# Editing a nanobody against a DNA ligase BRCT domain

The target was the BRCT domain of DNA ligase from Coprothermobacter proteolyticus: SIEGPLKGLTFVFTGTLTSMSRGDAAKLVQSLGGKVASSVSKNVDYVVVGEDPGSKLDKAQKLGLTIIDEEAFLKMVKREHNG

The starting binder was a 126-residue nanobody: EVQLVESGGGVVQPGGSLRLSCAASGFTFRSKFMHWVRQAPGKGPEWVSSIEWRLGIQLYADSVKGRFTISRDNSKNTLYLQMNSLRPEDTALYYCARTNQILLSARPLGLYEKYSSQGTLVTVSS

Folding the sequences together gives this model.
């Protein structure tokens, strides 16, 4: 269940976001019940890819993790139920 | 081997409703996202909606928000799209896809791993 819509999810950021700082993005994730990790591991649910991503992207691909871009991330964090 | 088969399309009047289905066979959903994508005549593919498999988080394109509802039934390996308040601009071939990635801003929809389905046609005309 999602009382905070990101409850139980762990995010990692790589690259530069255009809409906000990574610090602000981390606070936003945390305010919605999610967690932010500094490194990629099998426990990461979403890898958010900004511009010029580094080695975290390669590791995420090798681990088969879910990779989303900034636009998809913003839709997830600004989501409201359409129902 | 995973197969995706769409159904439920048809001809409806503006303001009408349709419910599309995407039956998956071969294995339960392992990707984090299942998607609906549509392609209108003479246009490129357009992302419509996604559902995150584990938590059921629903994402919608702005053009369909409030009118379409994505859902799934894991016991039947079936993805659904309930389309209400249909408009002529919703006319398109609708198909489902699975991915571990959503790249909405930077990539053509070729990031969707496969067009393993033929789609179902929705026509909205008066």
């Amino acid at each position: 269940s999602i009382e905070g819509p990101l409850k139980g999810l762990t995010f990692v950021f790589t690259g530069t976001l255009t809409s906000m700082s990574r610090g602000d993005a981390a606070k936003l994730v945390q305010s919605l019940g999610g967690k932010v990790a500094s490194s990629v591991s099998k426990n990461v649910d979403y890898v958010v890819v900004g511009e010029d991503p580094g080695s975290k992207l390669d590791k995420a691909q090798k681990l088969g993790l879910t990779i989303i871009d900034e636009e998809a991330f913003l839709k997830m964090v600004k989501r409201e139920h359409n129902g | 081997e995973v197969q995706l088969v769409e159904s439920g399309g048809g001809v409806v009047q503006p303001g009408g409703s349709l419910r599309l289905s995407c039956a998956a066979s071969g294995f339960t959903f392992r990707s984090k996202f299942m998607h609906w994508v549509r392609q209108a005549p003479g246009k490129g593919p357009e992302w419509v909606s996604s559902i995150e498999w584990r938590l059921g988080i629903q994402l919608y394109a702005d053009s369909v928000k409030g009118r379409f509802t994505i859902s799934r039934d894991n016991s039947k390996n079936t993805l659904y799209l309930q389309m209400n308040s249909l408009r002529p601009e919703d006319t398109a071939l609708y198909y489902c896809a699975r991915t571990n990635q959503i790249l909405l801003s930077a990539r053509p929809l070729g990031l969707y791993e496969k067009y393993s389905s033929q789609g179902t046609l929705v026509t909205v005309s008066s």

All structures and binding effects here were computed rather than measured, and may be mistaken. Numbering runs sequentially along each chain and follows no antibody scheme.

## The site

The target offered strand residues flanked by helices and loops. In the binder's CDR3 loop, Ile102 made a backbone-to-backbone hydrogen bond with target Ile67, while Ser105 bonded to target Asp69. Around CDR2, binder Glu52 and Arg54 met target Tyr46 and Asp45, and binder Leu55, Ile57 and Leu59 lay against target Leu9, Met76 and Lys75, respectively.

## Step 1: L55W+I102T

Binder Leu55 rested on target Leu9, and Ile102 paired with the backbone of target Ile67. For L55W+I102T, predicted binding was lower, so the starting design remained the current lead. No reliable pose emerged. Extra bulk at 55 or lost hydrophobic surface at 102 could have been responsible.

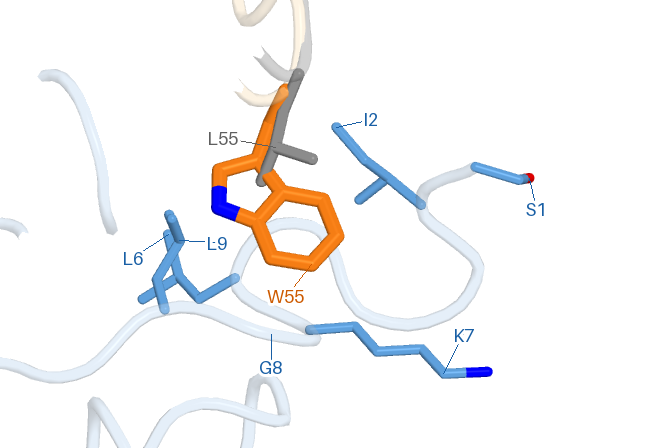
L55W overlaid on the earlier pose near target Leu6 and Leu9, with the old side chain gray, the new one orange and target residues blue. Dashes in these pictures mark polar contacts in a single prediction; the text follows the consensus of the predictions, so the two can differ.

## Step 2: N100G+L103N

Binder Asn100 grazed target Thr66, and Leu103 grazed target Ile68 and Asp69. Taken as a pair, the edits appeared to disfavor modelled binding and were dropped. The variant could not be placed confidently; glycine may have loosened CDR3, or position 103 may have needed a nonpolar residue.

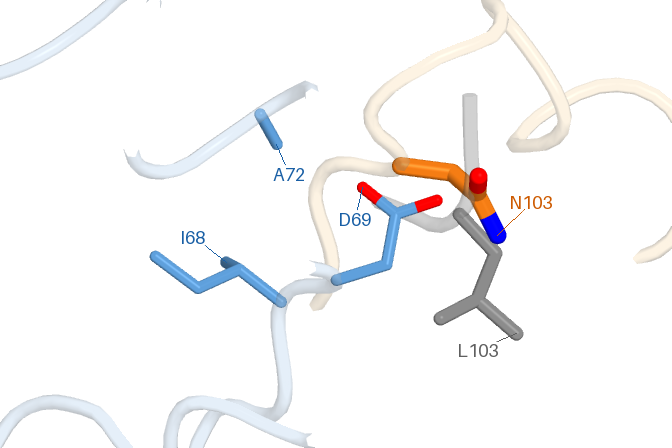
L103N overlaid on the earlier pose, near target Ile68, Asp69 and Ala72.

## Step 3: Q58W+L103R

Binder Gln58 scarcely reached target Arg79, and Leu103 brushed target Ile68 and Asp69. Q58W+L103R yielded a binder expected to grip less firmly than the current lead. Its pose was uncertain, leaving no evidence that the arginine could pair with target Asp69.

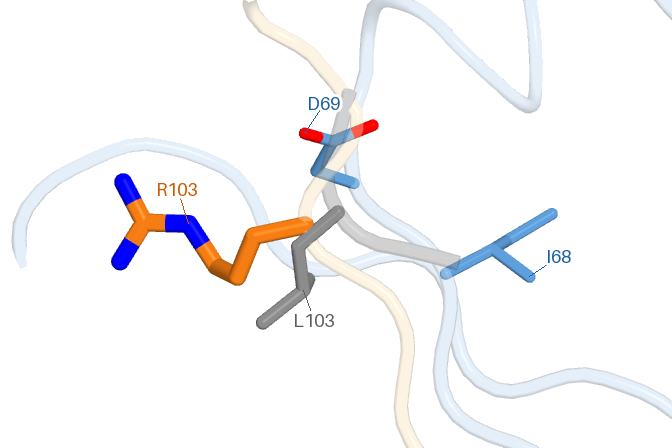
L103R beside target Ile68 and Asp69.

## Step 4: I102L

Binder Ile102 held target Ile67 through its backbone. I102L brought a predicted affinity gain and became the current lead. Leu102 kept that bond, added another to the backbone of target Asp69 and packed against target Ala72, while binder Phe33 reached target Ile68. Moving the side-chain branch away from the backbone probably let the loop lie more closely along the target strand.

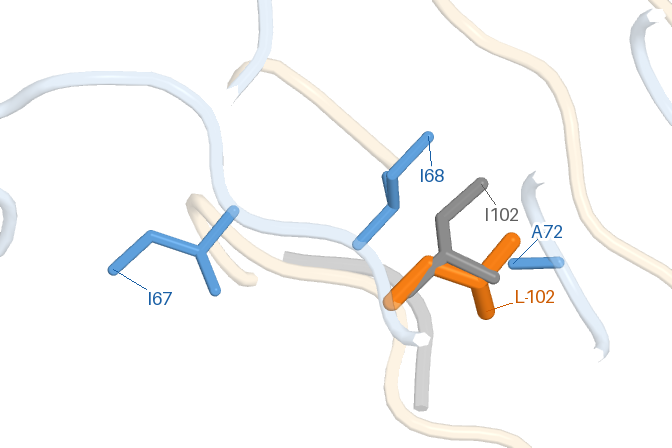
I102L with target Ile67, Ile68 and Ala72.

## Step 5: G56L+L103Y

Binder Gly56 had no stable target partner, while Leu103 now rested on target Ile68 and Asp69. The predicted interface was far worse than the current lead's. Leu56 made a backbone hydrogen bond to target Arg79 and Tyr103 lay on target Ile67, but the binder shifted, and its Lys32, Phe33 and Trp47 each lost a contact. The larger side chains may have forced a poorer seating.

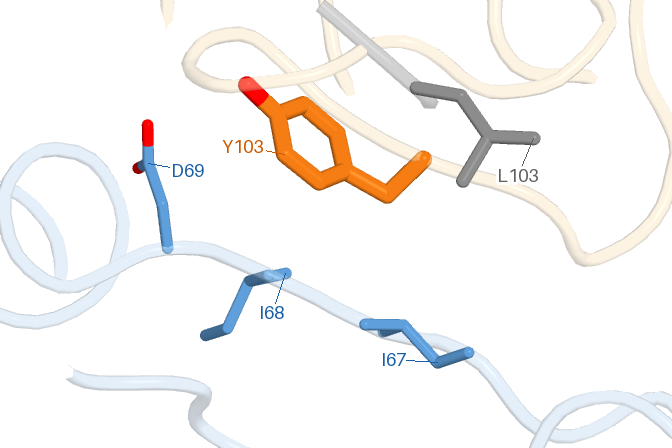
L103Y near target Ile67, Ile68 and Asp69, with the old binder overlaid on the new pose.

## Step 6: I57D+L104R

Binder Ile57 touched target Met76. Binder Leu104 packed against target Glu71, Ala72 and Lys75, with its backbone bonded to target Asp69. Against the current lead, the variant was computed to be far worse, and it had no dependable pose. Placing charges at two nonpolar contacts was the likely cause.

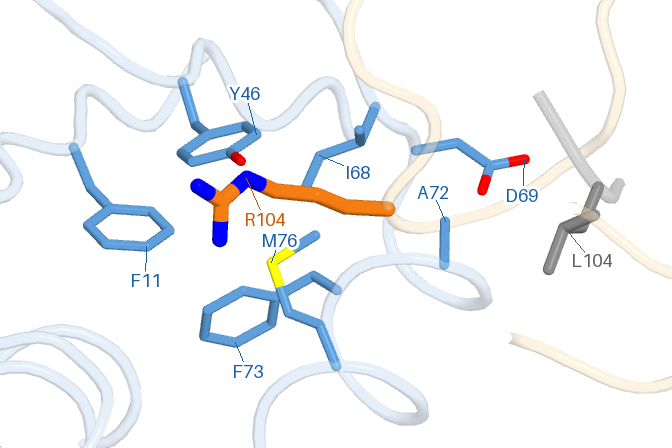
L104R overlaid on the earlier pose, near target Asp69, Ala72 and Met76.

## Step 7: E52F+A106N

Binder Glu52 hydrogen-bonded to target Tyr46, and Ala106 skimmed target Asp69. For E52F+A106N, predicted binding was much lower, with no trustworthy pose. Phenylalanine could not replace the carboxylate's hydrogen bond, which plausibly contributed, although A106N may have too.

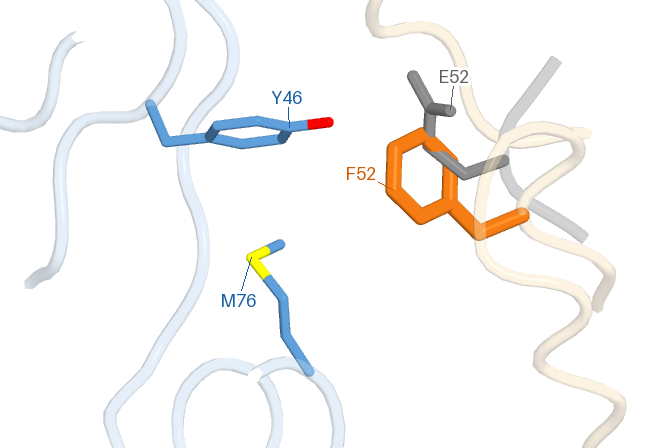
E52F with target Tyr46 and Met76.

## Step 8: Q58T+Q101W

Binder Gln58 lacked a consistent contact, and Gln101 leaned on target Ile67. Together, the edits appeared neutral for predicted binding and were not kept. Thr58 just reached target Asn82, and Trp101 still lay on target Ile67, suggesting that position 101 had room for a large side chain.

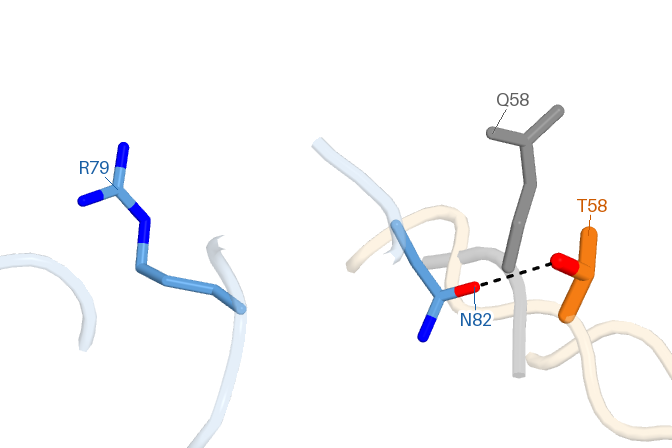
Q58T near target Arg79 and Asn82.

## Step 9: R54K+L104G

Binder Arg54 formed a salt bridge with target Asp45, and Leu104 sat against the target helix at Glu71, Ala72 and Lys75. The resulting binder was predicted to grip less firmly. Both new residues made only glancing contacts, the pose moved, and binder Asp62 lost its salt bridge to target Lys75. Keeping a positive charge at 54 did not preserve the bridge to target Asp45, though either edit could have caused the decline.

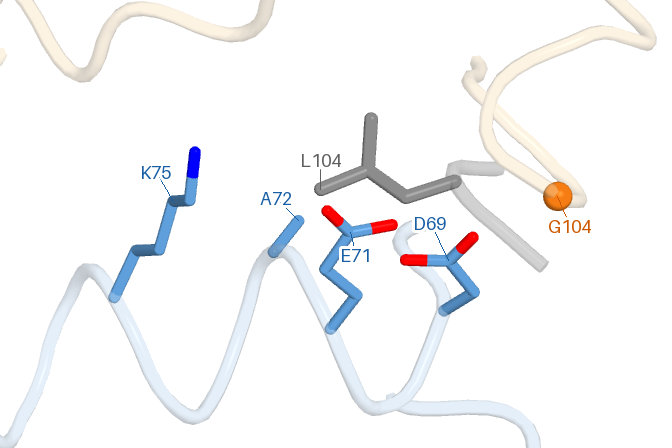
L104G with target Asp69, Glu71, Ala72 and Lys75.

## Step 10: G56L

Binder Gly56, which made no lasting target contact, was now changed alone. The result was a predicted affinity loss. Leu56 found no partner either; binder Arg54 gained packing on target Asp45, while binder Lys32 left target Thr66. Glycine may have suited the local backbone shape. The larger loss in step 5 suggested that L103Y had done further harm there.

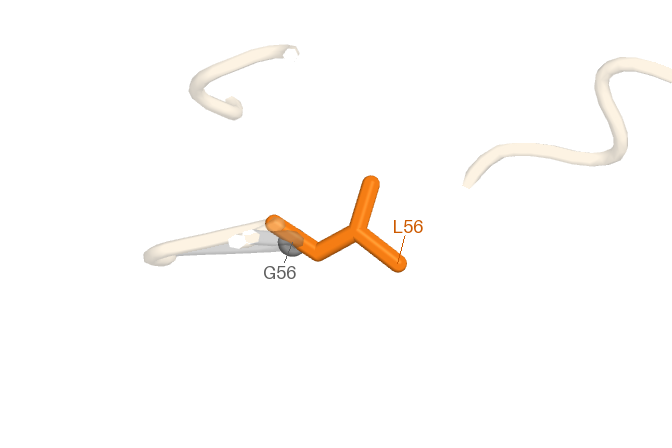
G56L, with no target residue close enough to draw.

## Step 11: E52I

Binder Glu52 accepted a hydrogen bond from target Tyr46. With E52I, the modelled interface was likely worse than the current lead's. Ile52 still touched the tyrosine but could not bond to it, implying that packing alone was a poor substitute.

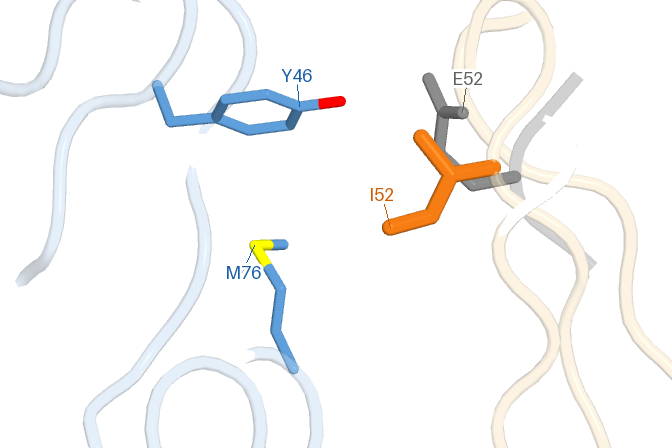
E52I beside target Tyr46 and Met76.

## Step 12: K32F

Binder Lys32 lay against target Thr66. Compared with the current lead, K32F was predicted to be worse. Phe32 held no steady contact, perhaps because a rigid ring could not follow the path of lysine's flexible chain.

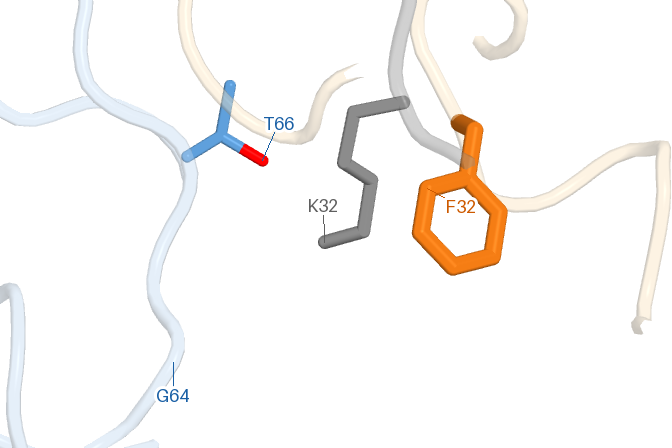
K32F near target Gly64 and Thr66.

## Step 13: L102D+S105G

Binder Leu102 bonded to the backbones of target Ile67 and Asp69 and touched target Ala72; Ser105 bonded to target Asp69 and Glu71. For L102D+S105G, computed binding was lower. In a shifted pose, Asp102 met target Thr66 and kept only the bond to target Ile67, while Gly105 lost both of serine's bonds. New contacts from binder Gln101 and Leu103 apparently did not compensate.

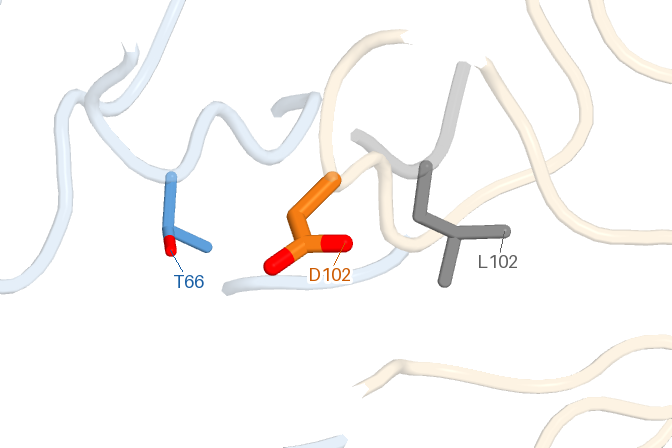
L102D near target Thr66, with the old binder overlaid on the new pose.

## Step 14: Q58I+L104G

Binder Gln58 had no regular partner, whereas Leu104 covered target Glu71, Ala72 and Lys75. The pair appeared to disfavor predicted binding. Ile58 made only faint contacts, and Gly104 kept its backbone bond to target Asp69 but lost the helix packing. As in step 9, the pose shifted and binder Trp47 and Asp62 left target Lys75, suggesting that Leu104 helped seat the binder.

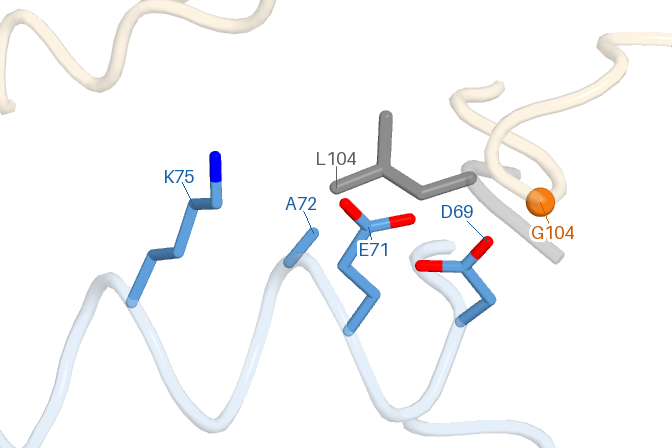
L104G beside target Asp69, Glu71, Ala72 and Lys75.

## Step 15: W53H+Q101I

Binder Trp53 made no persistent contact, and Gln101 rested on target Ile67. W53H+Q101I yielded a binder expected to grip more firmly, and both edits joined I102L in the current lead. His53 grazed target Thr66, and Ile101 gave target Ile67 a nonpolar partner. Binder Arg54 and Asn100 gained hydrogen bonds to the backbones of target Gly8 and Gly64, while binder Lys32 and Phe33 each lost a contact. Either a better hydrophobic match at 101 or reduced bulk at 53 might have helped.

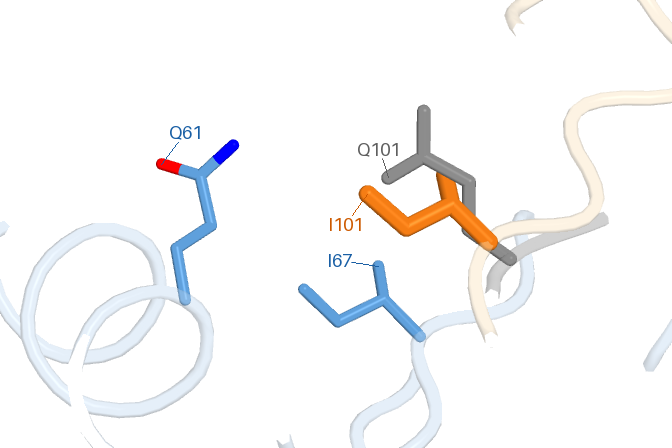
Q101I with target Gln61 and Ile67.

## Step 16: N100I+L103H

Binder Asn100 now bonded to the backbones of target Gly64, Leu65 and Ile67, and Leu103 touched target Asp69. The variant showed a large predicted affinity loss and was discarded. No convincing pose was found. Isoleucine lacked the amide needed for side-chain hydrogen bonds, a plausible cause, though His103 may have shared the blame.

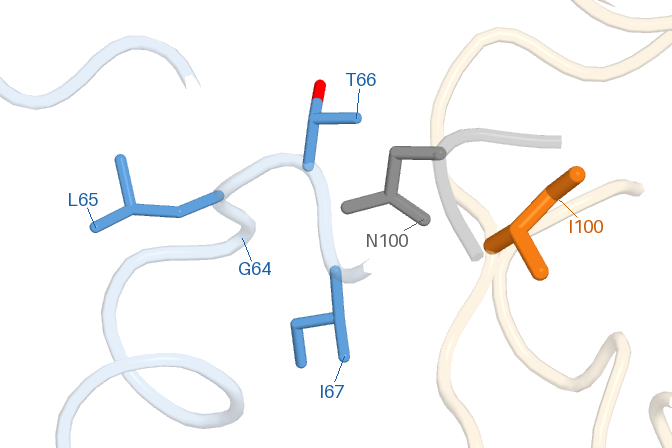
N100I with target Gly64, Leu65, Thr66 and Ile67.

## Step 17: E52D+L103M

Binder Glu52 bonded to and packed against target Tyr46, and Leu103 lay on target Asp69. The predicted interface was likely better than the current lead's, and both edits were kept. Asp52 preserved both tyrosine contacts with a shorter side chain, while Met103 stayed on target Asp69 and also reached target Val49. Methionine's flexible, nonpolar reach may have helped, but neither edit was tested alone.

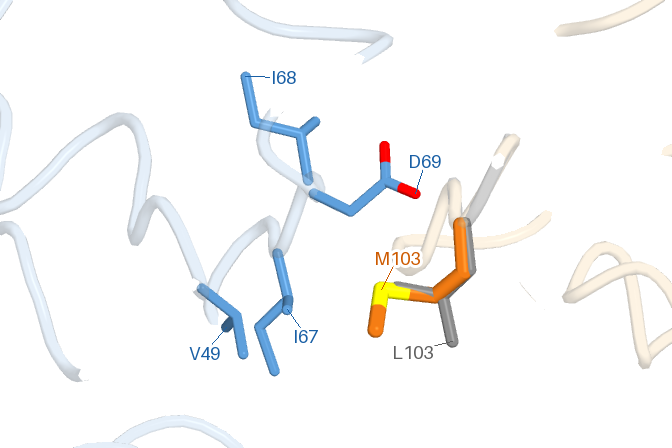
L103M with target Val49, Ile67, Ile68 and Asp69.

## The final design

The best design carried E52D+W53H+Q101I+I102L+L103M. It was predicted to be far better than the start, with a confidently modelled interface.

Its sequence was: EVQLVESGGGVVQPGGSLRLSCAASGFTFRSKFMHWVRQAPGKGPEWVSSIDHRLGIQLYADSVKGRFTISRDNSKNTLYLQMNSLRPEDTALYYCARTNILMLSARPLGLYEKYSSQGTLVTVSS

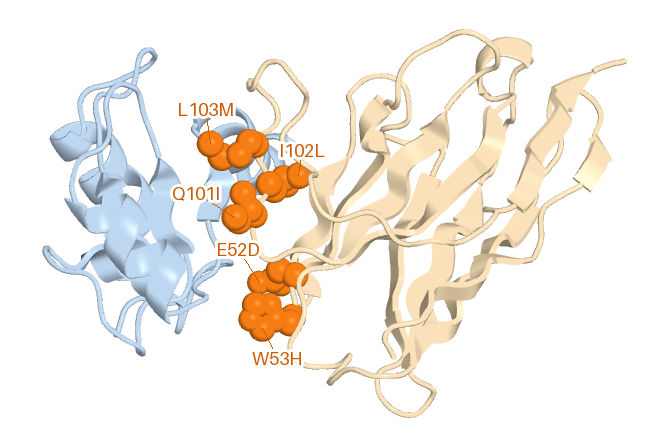
The final complex, with the target pale blue, the binder pale orange and side chains that differ from the start as orange spheres.

## What this target wanted from a binder

The predictions favored a CDR3 whose backbone paired with target Ile67 and Asp69. Leucine at binder 102 was the only improvement isolated by a single edit. Around it, the favored loop placed an amide at 100 against the backbone of target Gly64 and Leu65, nonpolar side chains at 101 and 103 against target Ile67 and Val49, leucine at 104 on the helix, and serine at 105 bonded to target Asp69 and Glu71.

Elsewhere, they favored a carboxylate at binder 52 for target Tyr46 and arginine at 54 for target Asp45. Aliphatic residues at binder 55, 57 and 59 covered target Leu6, Leu9 and Met76, while binder Trp47 and Asp62 held target Lys75.

Single edits argued against phenylalanine at binder 32, isoleucine at 52 and leucine at 56. With less certainty, since the edits came in pairs, the predictions also disfavored charges at binder 57, 102 or 104, polar or aromatic residues at 103, glycine at 104 or 105, and replacing Asn100.